# Substitutions in a nanobody against a Paenibacillus LytTR family DNA-binding domain-containing protein

Target sequence: MFLSLTKDVEGKSGFYQIKPDDVLYLSHEDGRVLFHLKNEEYTALGSLKYFYAALNASGYRYEKVDRNTVVNMDNVVLIDQNRGMLYFDEKISPYSKSCTIALTNYRSIVKQIMAINPSLIIN

Starting nanobody (122 residues, numbered sequentially): QVQLVESGGGSAQPGGSLRLSCAVSGSLSDDIALGWFRQAPGKQRELVARIISSLDVSNYADSVKGRFTISRDNGWNTVYLQSNSLKPEDSAVYYCNVQDFLPNKFPVPQYWGQGTQVTVSS

Predicted structure:
Amino acid sequence: MFLSLTKDVEGKSGFYQIKPDDVLYLSHEDGRVLFHLKNEEYTALGSLKYFYAALNASGYRYEKVDRNTVVNMDNVVLIDQNRGMLYFDEKISPYSKSCTIALTNYRSIVKQIMAINPSLIIN
Amino acid sequence: QVQLVESGGGSAQPGGSLRLSCAVSGSLSDDIALGWFRQAPGKQRELVARIISSLDVSNYADSVKGRFTISRDNGWNTVYLQSNSLKPEDSAVYYCNVQDFLPNKFPVPQYWGQGTQVTVSS
């Protein structure tokens, strides 16, 4: 399955075909929905609620981890408990993509990701 | 305090079997993840197998699927790892681990055993 996403909210970049498997997380930033991949970012019209519902109905495993953040749980490889952060690479650098976990969601998110990813690292 | 004591490690031939046990004592909630990790020299500690009590789910590392089986007694006082078809790559120190998902506790409390050596001859 592919998503047709743009690089700007006006659609001037044209469409790019993106696999949901390659998405790390979604965020709502500066009035837009951003799709964060390893080295790239794309935009779409709509809401986090809409994409959360559509992706999960399509058989993907996305979850709300913070107010403005939805994570692709299949791509989480490390949880830093001291910082409350999810990472998508085993080796963290200052440029590693990450997202926060809200305290109220922490137990549920950690357990769900543990159930999905046996290689998950929890610091 | 929570204490974890591993036993059942030792030497095996390739294709052999070992059964690891972890005795769990102390006060834990009923919402836990209990399992086994291993660490070979020069490598990072990796999950081998775990049971998540509230989800009734068992996970296995891909490298051990079909060969290793995690189990526990009814009271969660002992967790076992039945390790069959052993390979030299399975040689490591095996650690018992529990994470206790206490309400409103951050970070999640985590406890480790001292480890038991498993050596599979090459």

The site centered on a target helix bearing Y106, R107, V110, K111, M114 and A115. The binder's D31 in CDR1 formed salt bridges with R107 and K111, CDR2 covered K111, M114 and A115, and CDR3 reached across the helix to Q81, G84 and L103.

All structures and binding changes were computed, not measured. Each mutant was built from and compared with the reference, the best design up to that point.

## 1. F101→I/P103→L

The binder's F101 lay against target R107, V110, K111 and M114, while P103 grazed R107. The mutant was predicted to underperform the reference. It could not be placed confidently, so neither substitution's role was clear.

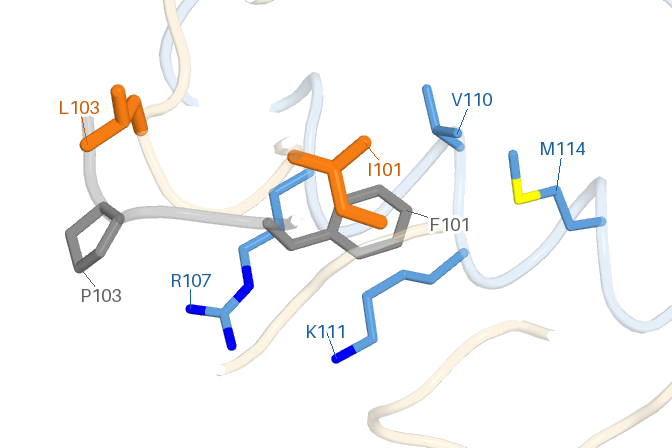
F101→I/P103→L near target R107, V110, K111 and M114, with old side chains gray, new ones orange and target residues blue. Here and below, any dashes link polar atoms that lie close in one sampled model; some don't hold up in repeat predictions, and the text doesn't count them.

## 2. D31→E/L55→W/L102→W/F106→N

Binder D31 paired with target R107 and K111, L55 touched K111, L102 brushed R107, and F106 rested against Q81, G84, L103 and Y106. The substitutions appeared to impair predicted binding. No reliable pose emerged; losing the ring at 106 was one possible cause.

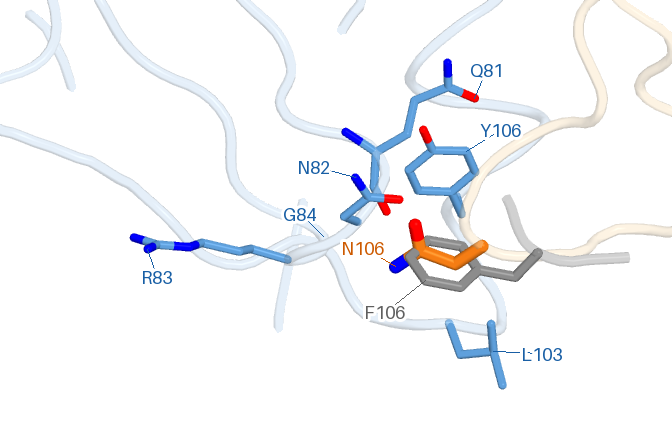
F106→N near target Q81, G84, L103 and Y106.

## 3. L55→M/P103→S/V108→T/Q110→N

Binder L55 touched target K111, P103 grazed R107, and Q110 had no lasting contact. V108 met target Y106 and hydrogen-bonded through its backbone to Q81. Against the reference, computed binding was weaker. The pose was uncertain, leaving the cause unresolved.

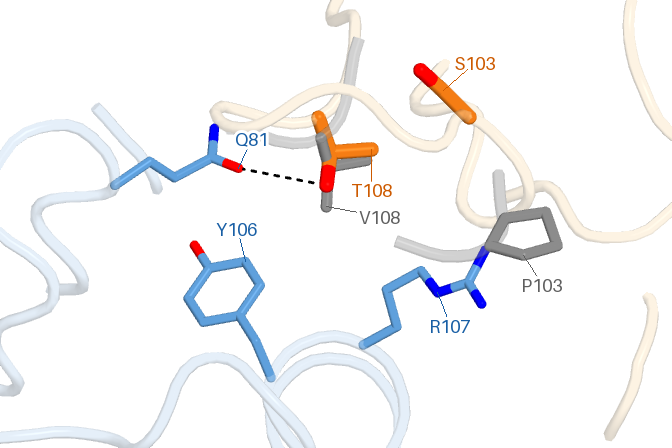
V108→T and P103→S near target Q81, Y106 and R107.

## 4. F101→Q

Besides lying along the helix, binder F101 made a backbone hydrogen bond to target R107. With glutamine in place, the binder plausibly bound worse, according to the model. No dependable pose resulted. A polar amide probably replaced the ring's nonpolar contacts poorly.

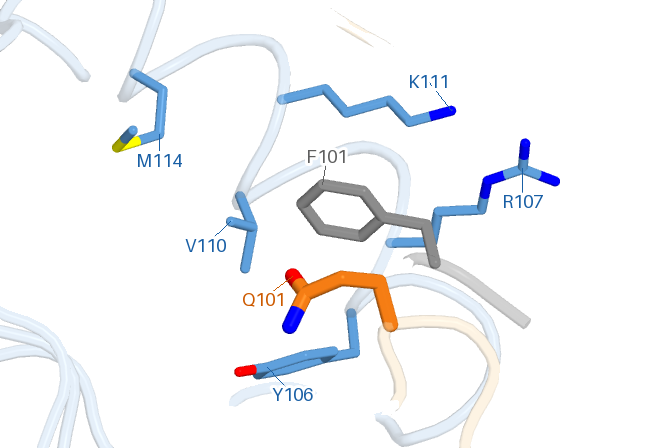
F101→Q near target R107, V110, K111 and M114.

## 5. F101→T

The binder's F101 ring covered target V110 and M114 and met R107 and K111. The threonine mutant was expected to underperform the reference. Its placement was unreliable, but this short, polar side chain was presumably unable to span the same surface.

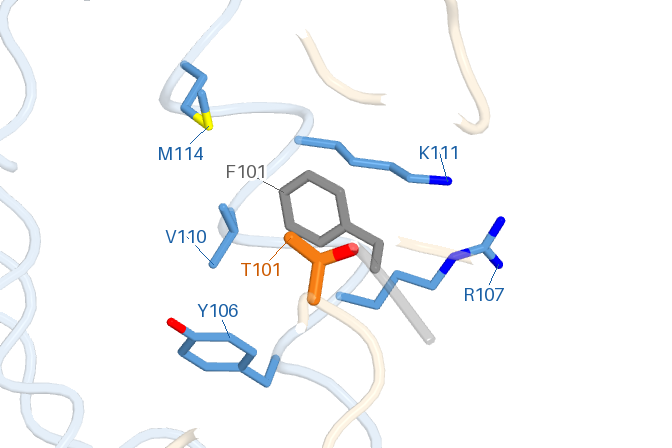
F101→T near target R107, V110, K111 and M114.

## 6. R50→K/P107→L

Binder R50 lay against target M114, and P107 against Q81. The pair appeared to leave predicted binding about unchanged, and was not kept.

K50 retained M114 and hydrogen-bonded to the P118 backbone, while L107 only skimmed Q81. Binder F106 gained a backbone hydrogen bond to target Y106, and F101 lost its own to R107. These changes may have offset one another.

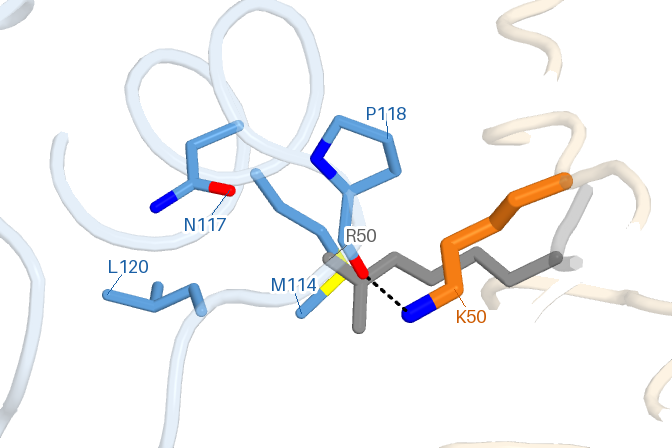
R50→K near target M114, N117, P118 and L120.

## 7. P107→K/V108→H

Binder P107 and V108 both contacted target Q81, and V108 also touched Y106. Relative to the reference, modelled binding was stronger, and this mutant became the reference.

K107 lightly touched Q81 and N82. H108 kept the backbone bond to Q81 and reached both Y106 and R107, while P103 settled against R107. This wider coverage may have outweighed the loss of binder N59's packing against A115 and P118 and of F101's backbone bond. Neither substitution was tested alone.

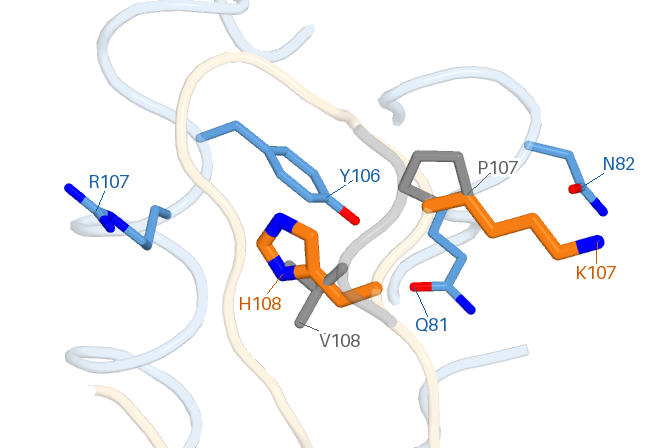
V108→H and P107→K near target Q81, N82, Y106 and R107.

## 8. A33→F

Binder A33, in CDR1, made only marginal contact with target M114. With phenylalanine there, the prediction was for far worse binding. No trustworthy pose was found; the ring may have been too bulky for the space.

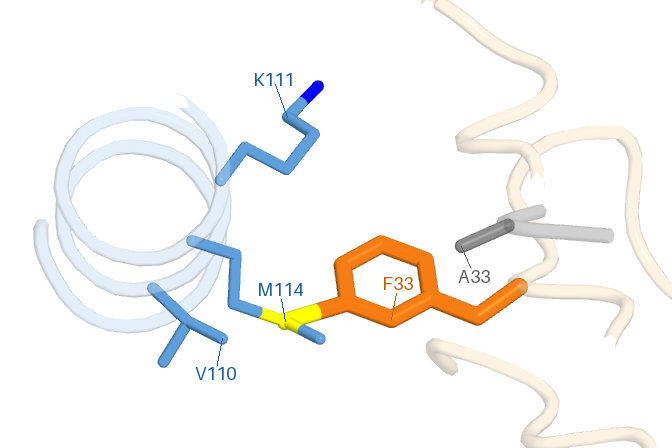
A33→F near target V110, K111 and M114.

## 9. A33→F/F101→Q

Binder A33 grazed target M114, and F101 contacted R107, K111 and M114. The mutant was predicted to fall far short of the reference. The pose was again uncertain. If F33 caused crowding, removing the ring at 101 did not evidently relieve it.

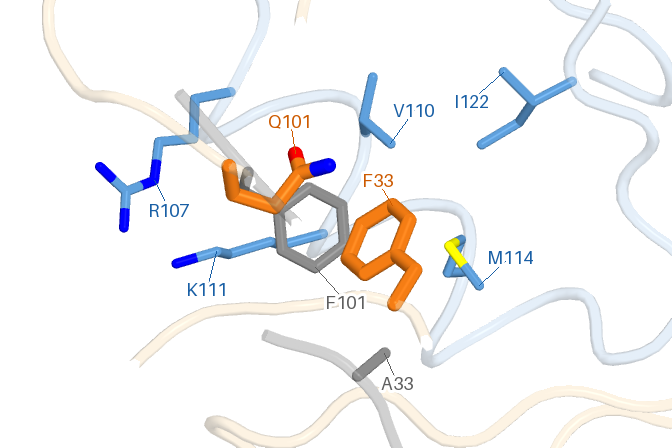
F101→Q and A33→F near target R107, V110, K111 and M114.

## 10. F101→Q/K105→T/F106→Y/H108→I

Binder F101 contacted target R107, K111 and M114, and K105 brushed L103 and Y106. F106 lay against G84, L103 and Y106, and H108 against Y106 and R107. The substitutions appeared to improve computed binding, and all four entered the reference.

The binder's new Y106 added contact with Q81 and hydrogen bonds to the backbone of target I101 and L103, probably through its hydroxyl. I108 met target Y106, V110 and I122, a nonpolar patch suited to isoleucine. Q101 touched V110 and restored the backbone bond to R107, while T105 remained peripheral. Positions 106 and 108 offered the likeliest explanation, although neither was isolated.

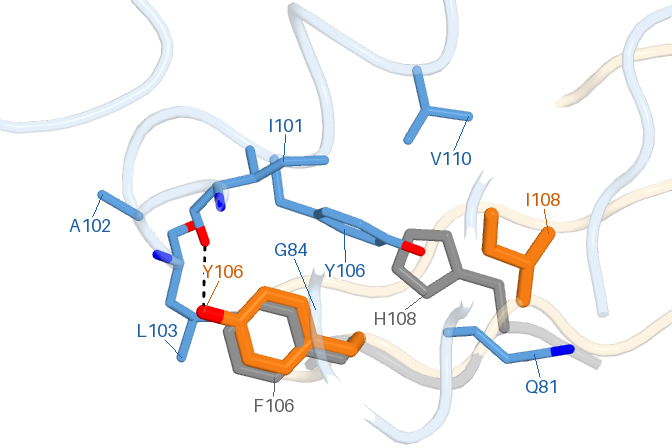
F106→Y and H108→I near target Q81, I101, L103, Y106 and V110.

## 11. Q101→F/Y106→S/K107→L/I108→F

Binder Q101 touched target V110, Y106 bonded to the I101 and L103 backbone, K107 hydrogen-bonded to N82, and I108 reached I122. Compared with the reference, predicted binding was weaker.

S106 kept contact only with target Y106, L107 touched N82 without the hydrogen bond, and F108 met R107 but missed I122. F101 regained K111 and M114, which apparently could not compensate.

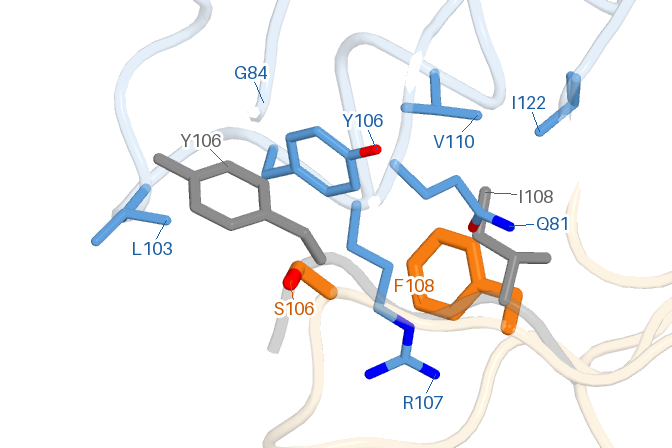
Y106→S and I108→F near target Q81, L103, Y106, V110 and I122.

## 12. S54→D

Binder S54, in CDR2, hydrogen-bonded to target K111. With aspartate in place, the modelled binder plausibly bound worse.

D54 lay against K111 and formed a salt bridge with it, so the contacts did not explain the decline. Binder D31 already paired with that lysine, and a second carboxylate may not have repaid the cost of shedding its water.

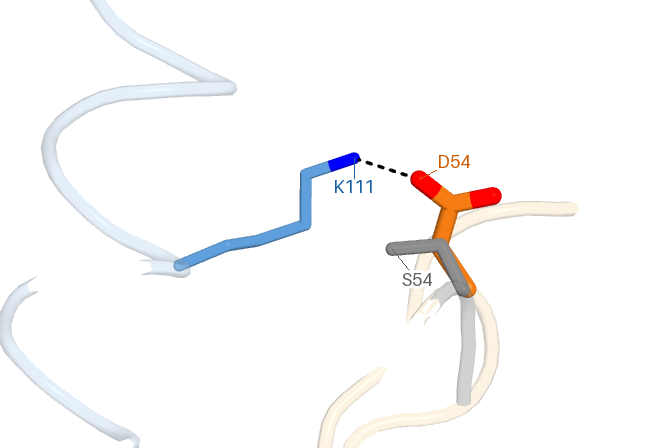
S54→D beside target K111.

## 13. Q101→F

Binder Q101 touched target V110 and made a backbone hydrogen bond to R107. The reverted binder was predicted to outbind the reference, and replaced it.

F101 gave up both interactions but lay against R107, K111 and M114, while binder N59 and P103 lost packing with P118 and R107, respectively. Covering methionine and the aliphatic stems of two basic residues seemed to matter more. Mutant 10 had therefore probably improved despite its glutamine.

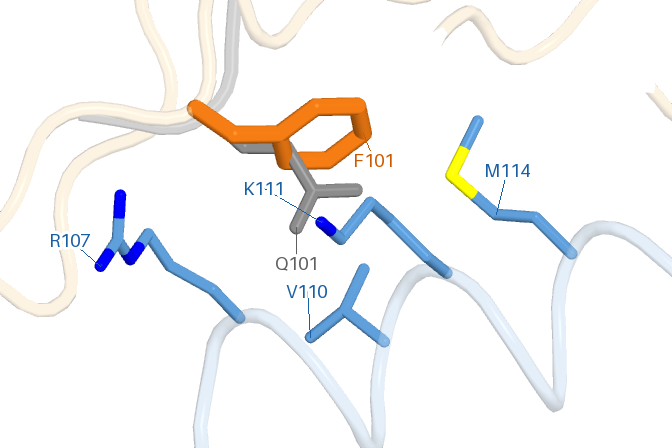
Q101→F near target R107, V110, K111 and M114.

## 14. R50→H/Q99→Y/P103→Y/I108→K

Binder R50 contacted target M114 and bonded to its backbone, Q99 skimmed M114 and I122, and P103 brushed R107. I108 occupied the patch of target Y106, V110 and I122. The substitutions appeared to impair predicted binding severely. No credible pose was obtained; a charge on that nonpolar patch was one of several possible causes.

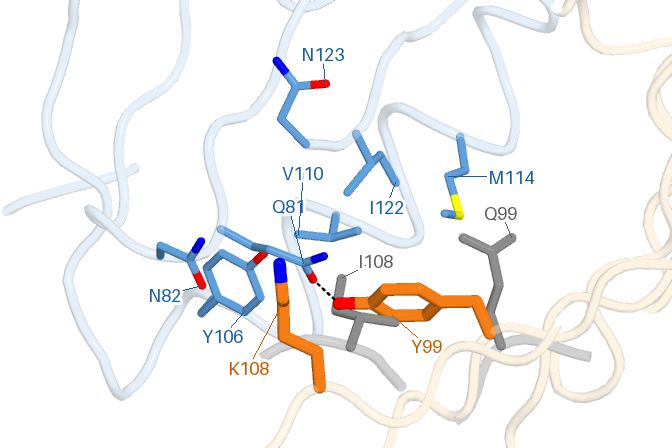
I108→K and Q99→Y near target Y106, V110, M114 and I122.

## 15. Y106→F/I108→V

Binder Y106 hydrogen-bonded to the backbone of target I101 and L103, and I108 contacted Y106, V110 and I122. Against the reference, computed binding was weaker.

F106 preserved the ring contacts but lost both of those hydrogen bonds, and V108 no longer reached V110 or I122. Removing just a hydroxyl and a methyl group thus seemed costly, though their shares could not be separated.

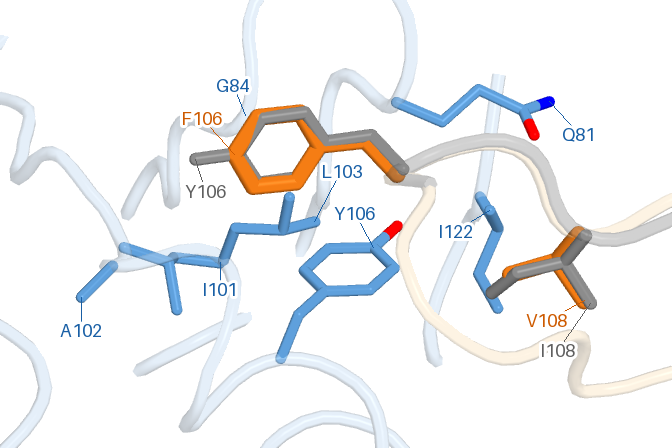
Y106→F and I108→V near target I101, L103, Y106 and I122.

## 16. S54→R

Binder S54 held its hydrogen bond to target K111. With arginine in place, the binder was expected to bind about the same, and the reference stood.

R54 lost the bond and brought its positive charge near target R107. The contacts did not show why this was tolerated.

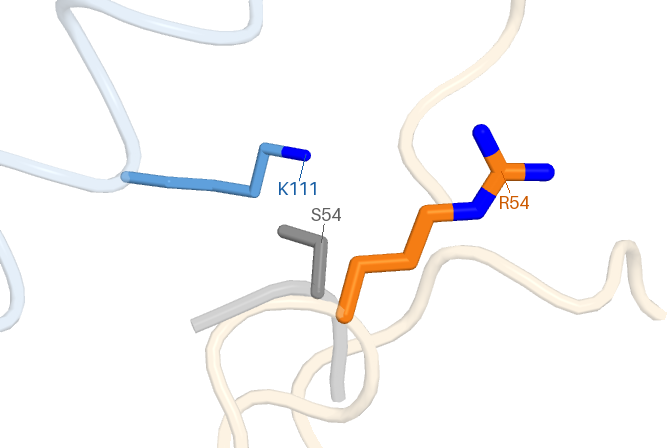
S54→R beside target K111.

## Final design and target preferences

The best design was mutant 13, which differed from the start by K105→T/F106→Y/P107→K/V108→I. It had a confidently modelled interface and was predicted to bind far better than the starting nanobody.

Final sequence: QVQLVESGGGSAQPGGSLRLSCAVSGSLSDDIALGWFRQAPGKQRELVARIISSLDVSNYADSVKGRFTISRDNGWNTVYLQSNSLKPEDSAVYYCNVQDFLPNTYKIPQYWGQGTQVTVSS

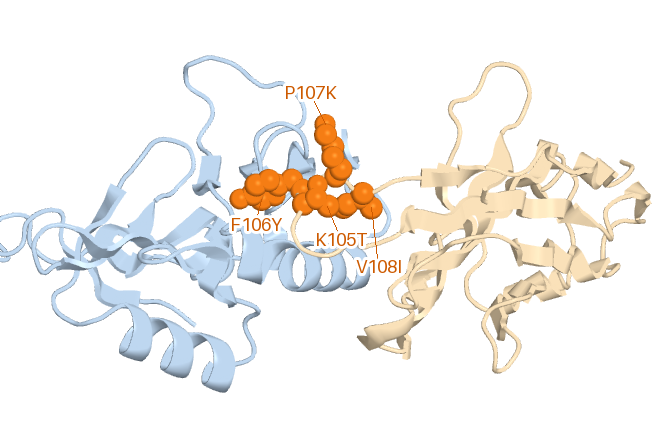
The final complex, with the target pale blue, the binder pale orange and side chains differing from the start as orange spheres.

The predictions favored three CDR3 anchors. Binder position 101 preferred phenylalanine, lying over target R107, K111 and M114. Position 106 did best with tyrosine, whose ring filled the site at Q81, G84, L103 and Y106 and whose hydroxyl could reach the target backbone. Position 108 did best with isoleucine, nonpolar and long enough to reach V110 and I122. Support for the last two came from combined substitutions.

Around these anchors, the favored design kept binder D31 paired with target R107 and K111, R50 and I52 against M114, N59 bonded to A115, and K107 bonded to N82.

The predictions argued against phenylalanine at binder position 33, glutamine or threonine at 101 and, less directly, small polar residues at 106 or lysine at 108. They also disfavored aspartate at 54, even though it formed a salt bridge with this basic helix.